# Changes to a minibinder against a Proteus mirabilis carbohydrate kinase/transcriptional regulator

Target sequence: MGKGTNQAISASFSDAKVHLITKVGEDHFSKYAYKYLQESGIDSFTIFQTEIEPTGSSISYLADKTKNNITATYLGANNTFTLQEVDISLPYISEADVLLLQGEINIDANVKAASFAHSINKTVILNVAPYSDDLKQLYLYVDFITLNAYQASDWSGIEINTINDAKQAVEIIAGNEKKKVIIYIDELGVVYFDGRNTFHIPPLPSLRVDTMAATDAFNGAFASKIAAGGTMPESVLFASAFLSAFIEQKGVTSMPSLSQVQARLKLRIEDIRPQVICNEKRCI

Starting binder: MSEDDEDENLFVKLKLSEEDREKYGGDTRINPFFKTKEDKDKSIEMYKKYFPNLAEQLVKNGAIKYRE

Backbone model:
Amino acid sequence: MGKGTNQAISASFSDAKVHLITKVGEDHFSKYAYKYLQESGIDSFTIFQTEIEPTGSSISYLADKTKNNITATYLGANNTFTLQEVDISLPYISEADVLLLQGEINIDANVKAASFAHSINKTVILNVAPYSDDLKQLYLYVDFITLNAYQASDWSGIEINTINDAKQAVEIIAGNEKKKVIIYIDELGVVYFDGRNTFHIPPLPSLRVDTMAATDAFNGAFASKIAAGGTMPESVLFASAFLSAFIEQKGVTSMPSLSQVQARLKLRIEDIRPQVICNEKRCI
Amino acid sequence: MSEDDEDENLFVKLKLSEEDREKYGGDTRINPFFKTKEDKDKSIEMYKKYFPNLAEQLVKNGAIKYRE
């Protein structure tokens, strides 16, 4: 199971309407992938299959605007996505509010999907996972860039050990176009740049039972909230609350319900308000 | 395994243009799924509009079934 599948499931549990696009090899996993996705609760999906590579992970989400302004995404695995497969996916992107991409697909497919979505004013979210220098080719087409601390270090060249390191990193990653950037920093919470200012959201208290796929849970929830028209602060807070509830349960398929997340957020909103990160010379 | 379960896992071959075949090394397959009839019908209309040969093959293969 790939990062995009995990993010698709998270977006679906965050009440997004999801269309997942993935690619498998000609192996035992093709039936398993279909059955797993069918049972996951995702609204719809397209599985492509190649003869020339083993099964990888690919994910895309697409939303139908008639239902909650729902998330769309795109998923890549290995370097086998064809231009025709992307072309088949473009109408789904056209109907979506958000395209969510990861680094697991060949870059030319990512560029085609992202540039198309950008050209028709769809929101594009790039989760830099795994990191590759090639992903910087997407910079002009994306609206949001999400990373963990290691990926942000790879992109920016800044070793991230503190919140101030993360502030430096988001500003470098945002670049001249002032792209919106989110860095998930495990036990330190989230640092994000909204195009103007950099903020820190501390982690919500939680019983940390299983942190596997925690960033995927965050990214899917974030994408869902953006697709629903949430502001960046609202969407990051929701995703942080989703993640805090997700890690209290064992397993990737143990997603919290939307109402559980919203209830948790309402009880803790005063504890987790975004804080502007500044040194005293630059604040105010 | 029921025959219905096996039909839902069928892949349909995509016929690539000569240009794409040279670049990508061969044909590929597609298997779409839609949780609701509404989304399935909407996607059938999309395939018919933009990819009529694919739509025909998806119907024949049983991956997308038409009422009529």

All structures and effects on binding described here were predicted by computer, not measured.

## Variant 1

With p.Leu14Ser, p.Asp20Val and p.Lys35His, the design was a far poorer predicted binder. It could not be placed reliably on the target. Serine plausibly lost Leu14's hydrophobic contact with target Phe48 and Ile88, although the Lys35 loop had also hydrogen-bonded to target Gly41 and Asp43.

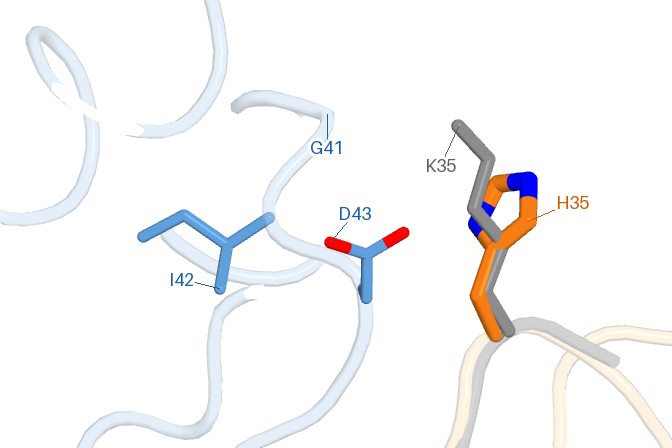
p.Lys35His beside target Gly41, Ile42 and Asp43, with the old side chain gray, the new one orange and target residues blue. The close-ups each come from a single predicted structure, whose polar contacts are dashed; some don't hold up in repeat predictions, and the text doesn't count them.

## Variant 2

The predicted effect of p.Lys23Glu, p.Tyr24His, p.Tyr47Pro and p.Phe51Tyr was strongly negative. No dependable binding position emerged. Proline at 47 was one suspect, since it disrupts helices and could not replace the tyrosine's hydrogen bond to target Tyr92.

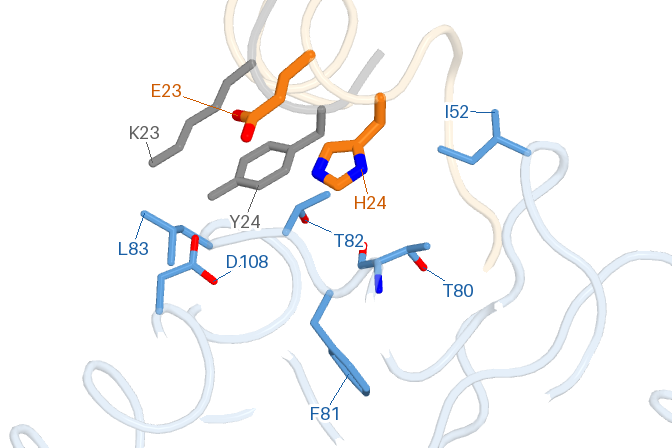
p.Tyr24His and p.Lys23Glu with target Thr82, Leu83 and Asp108.

## Variant 3

After p.Asn31His and p.Phe34Pro, the modelled interface deteriorated. Both lay in the binder strand that paired with the target's strand. His31 kept the backbone bond to target Ile47, but Pro34 largely gave up the phenylalanine's contacts with target Ser44 and Tyr92. Proline also lacks a backbone NH and generally suits strands poorly.

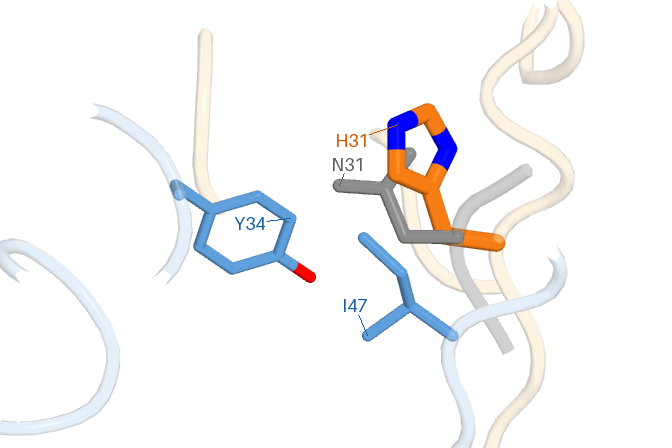
p.Asn31His with target Tyr34 and Ile47.

## Variant 4

Combining p.Phe11His, p.Arg29His, p.Asn31Met and p.Ser43Gln gave a poorer predicted binder. Met31 reached more target residues, and Gln43 hydrogen-bonded to target Tyr92. However, His29 lost the salt bridge to target Glu51, and His11 lost contact with target Ile47, which may have outweighed those gains.

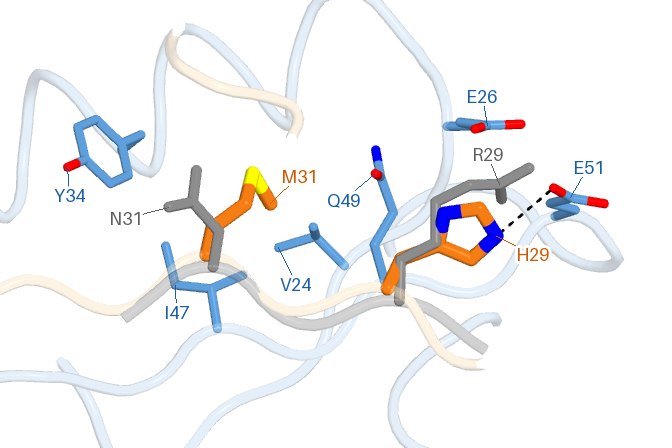
p.Arg29His and p.Asn31Met with target Tyr34, Ile47, Gln49 and Glu51.

## Variant 5

With p.Glu8Leu, p.Asn9Leu, p.Tyr24Ile and p.Lys42Tyr, the modelled interface deteriorated sharply. The binder's placement became uncertain. The changes removed an aromatic ring beside target Thr82 and Leu83, as well as the charge that had paired with target Glu95. Either could have mattered.

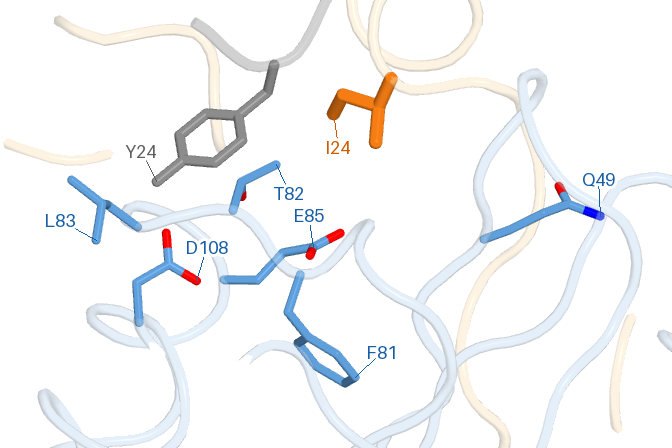
p.Tyr24Ile, laid onto the earlier pose, with target Thr82, Leu83 and Glu85.

## Variant 6

The changes p.Arg29Asp, p.Ile30Asp and p.Lys35Asn had a strongly negative predicted effect. The complex could not be modelled with confidence. Asp29 would have faced the like charge of target Glu51, while Asp30 put a carboxylate where isoleucine had covered target Thr46 and Phe48.

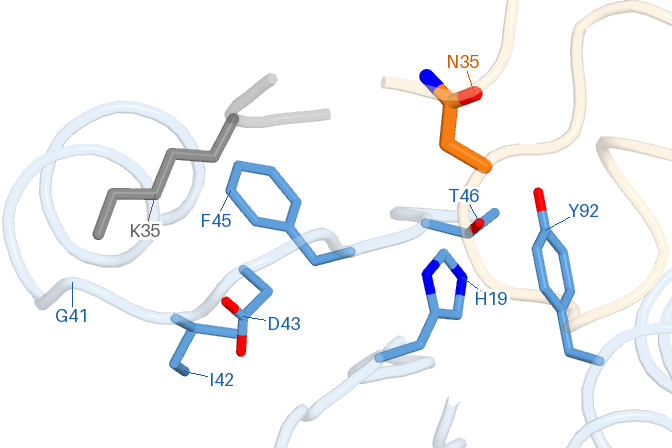
p.Lys35Asn, laid onto the earlier pose, with target Gly41, Ile42 and Asp43.

## Variant 7

Together, p.Glu8Arg, p.Leu14Gln and p.Phe33Asp left predicted binding about unchanged, and they were not kept. Asp33 preserved the backbone pairing with target Phe45 and hydrogen-bonded to target Tyr34 and Gln38, suggesting that this site accepted polar groups. Gln14 still touched target Ile88, so leucine there appeared dispensable.

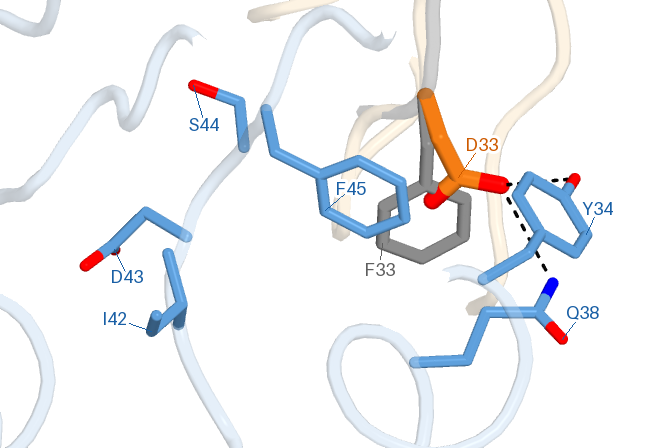
p.Phe33Asp with target Tyr34, Gln38 and Phe45.

## Variant 8

The variant carrying p.Asp20Asn, p.Tyr24Glu, p.Ile30Val and p.Lys35Phe was a much poorer predicted binder. It had no trustworthy docked position. Losing the ring at 24 or shortening the side chain against target Thr46 and Phe48 might have contributed, as might replacing Lys35 near acidic target Asp43.

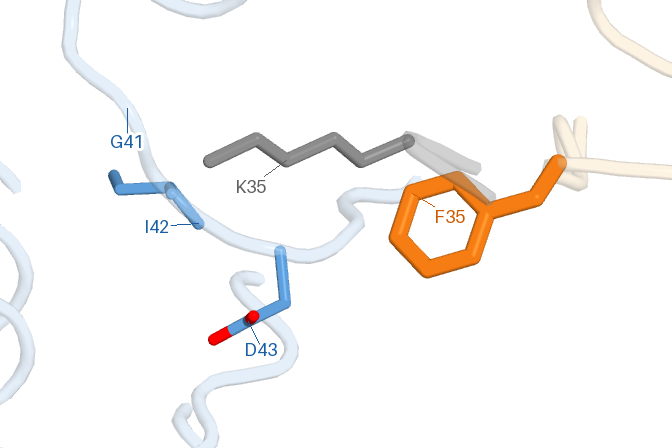
p.Lys35Phe, laid onto the earlier pose, with target Gly41, Ile42 and Asp43.

## Variant 9

For p.Asp20Gly, p.Arg29Ile and p.Phe33Tyr, the predicted effect was negative. Ile29 kept the backbone pairing with target Gln49 but could not form a salt bridge to target Glu51, and neighbouring binder Thr28 lost its hydrogen bond to target Glu85. Tyr33 stayed against target Gln38 and Phe45 but left target Tyr34.

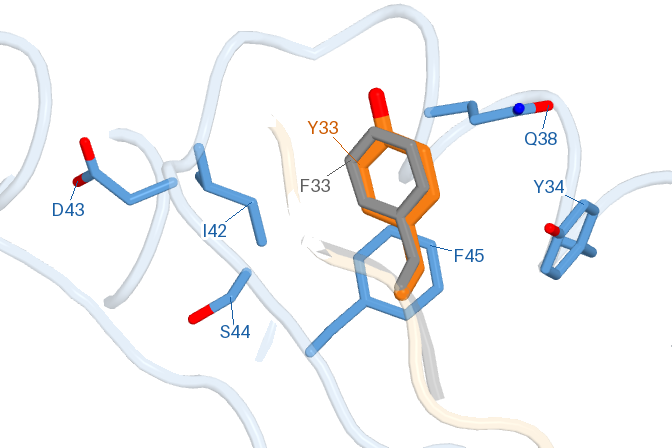
p.Phe33Tyr with target Tyr34, Gln38 and Phe45.

## Variant 10

The modelled interface deteriorated with p.Lys23Ser, p.Arg29Lys and p.Phe51Ala. Lys29 retained a positive charge but paired with target Glu26 instead of Glu51. Ala51 no longer reached target Asp87 and Ile88, so either the switched salt bridge or the missing ring could have been costly.

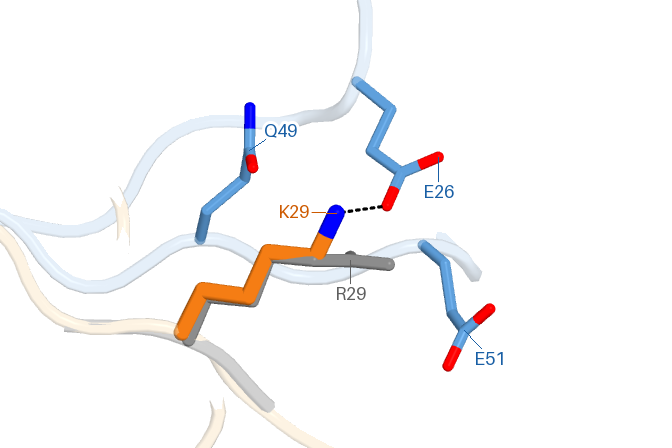
p.Arg29Lys with target Glu26, Gln49 and Glu51.

## Variant 11

Introducing p.Asn31Asp and p.Tyr47Glu made a far poorer predicted binder. No reliable arrangement of the complex was found. Both placed negative charge beside aromatic target residues, Tyr34 and Tyr92 respectively, where shedding water from a carboxylate was probably unfavorable.

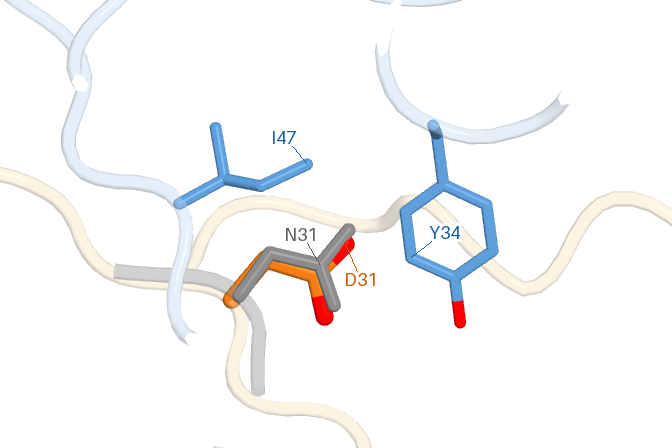
p.Asn31Asp with target Tyr34 and Ile47.

## Variant 12

With p.Asn31Leu and p.Phe33Tyr, the modelled interface improved, and this became the best design so far. Leu31 kept the backbone bond to target Ile47 and added side-chain contact with it, while binder Leu10 joined it against target Tyr34. Tyr33 preserved the phenylalanine's contacts, and binder Lys42's salt bridge to target Glu95 was lost. Better hydrophobic cover may have helped, though His31 and Met31 had also reached Ile47 in poorer variants.

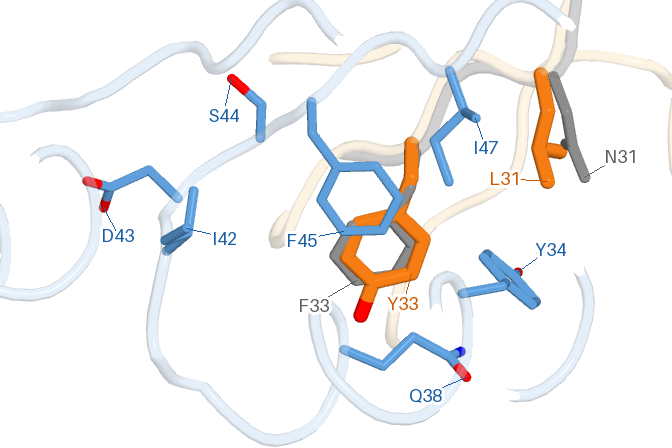
p.Phe33Tyr and p.Asn31Leu with target Tyr34, Gln38, Phe45 and Ile47.

## Variant 13

Adding p.Phe11Tyr, p.Ile30Val, p.Tyr47Ile and p.Lys65Leu had a strongly negative predicted effect. Tyr11 lost target Val24 and Ser30, Val30 lost target Thr46, and Ile47 only grazed target Tyr92, without a hydrogen bond. Contacts also thinned along the binder's strand, suggesting a looser fit overall.

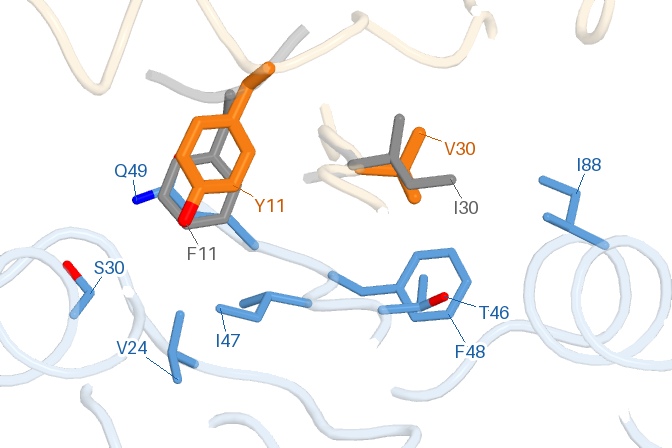
p.Phe11Tyr and p.Ile30Val with target Val24, Ser30, Thr46 and Phe48.

## Variant 14

The combination of p.Glu6Asp, p.Asp20Leu, p.Pro32Ile and p.Phe34Ala was a better predicted binder and was carried forward. Leu20 settled against target Gln84. Ile32, a good strand former, made firmer contact with target Thr46 than proline had. Ala34 gave up the ring's contacts with target His19 and Tyr92, suggesting that bulk there was optional. Binder Tyr47 moved its hydrogen bond from target Tyr92 to the backbone of target Ile88.

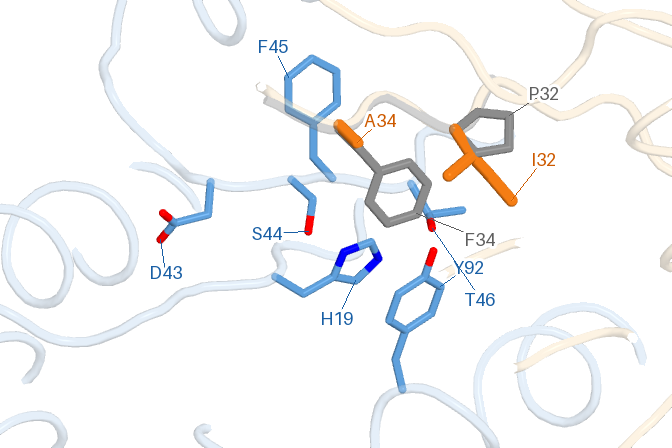
p.Phe34Ala and p.Pro32Ile with target His19, Ser44, Thr46 and Tyr92.

## Variant 15

The predicted effect of p.Leu10Val, p.Tyr24Phe and p.Leu31Tyr was positive, and all were kept. Like leucine, Tyr31 touched target Tyr34, but it also reached target Phe45 and hydrogen-bonded to target Gln38. Val10 stayed against target Tyr34. Phe24 shifted from target Thr82, Leu83 and Gln84 to Asp87 and Ile88, while binder Lys23 gained a salt bridge to target Asp87. The gain could not be assigned to one change.

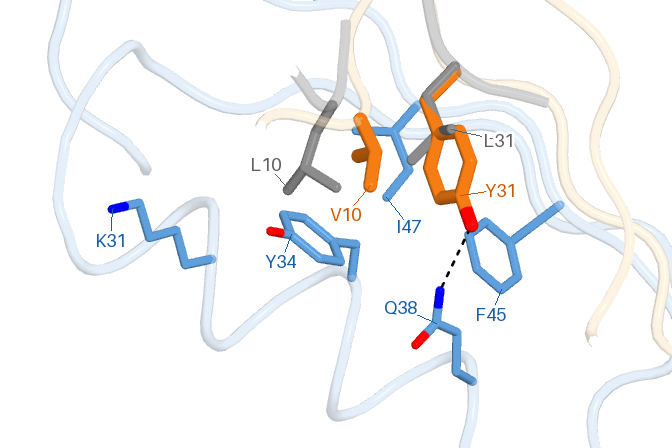
p.Leu31Tyr and p.Leu10Val with target Tyr34, Gln38, Phe45 and Ile47.

## The best design and what the target wants

Variant 15, which included the changes from variants 12 and 14, was the best overall. It was a far better predicted binder than the start, with a confidently modelled interface.

Final binder: MSEDDDDENVFVKLKLSEELREKFGGDTRIYIYAKTKEDKDKSIEMYKKYFPNLAEQLVKNGAIKYRE

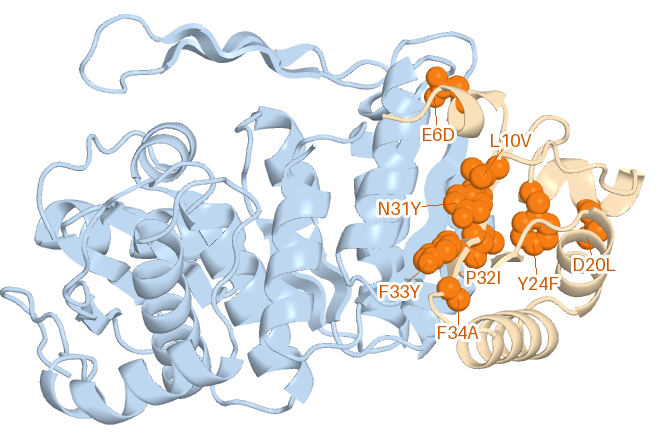
The final complex, with the target pale blue, the binder pale orange and side chains that differ from the start as orange spheres.

The predictions favored a binder strand and adjoining loop whose positions 29, 31, 33 and 35 paired through the backbone with target Gln49, Ile47, Phe45 and Asp43. Preferred side chains there were arginine at 29 for target Glu51, isoleucines at 30 and 32 over target Thr46, and tyrosines at 31 and 33 near target Gln38 and Phe45. Alanine sufficed at 34.

Around that strand, they favored binder Phe11 against target Val24 and Ile47, and aromatic rings at binder 24, 47 and 51 along the target helix bearing Ile88, Pro91 and Tyr92. Binder Lys23, Asp39 and Lys49 complemented target Asp87, Lys17 and Glu95.

The predictions argued against acidic residues at binder 29 to 31 and proline at 34 or 47. Every variant replacing Arg29, Ile30, Lys35 or Tyr47 fared worse, though always alongside other changes, so these warnings remain inferences.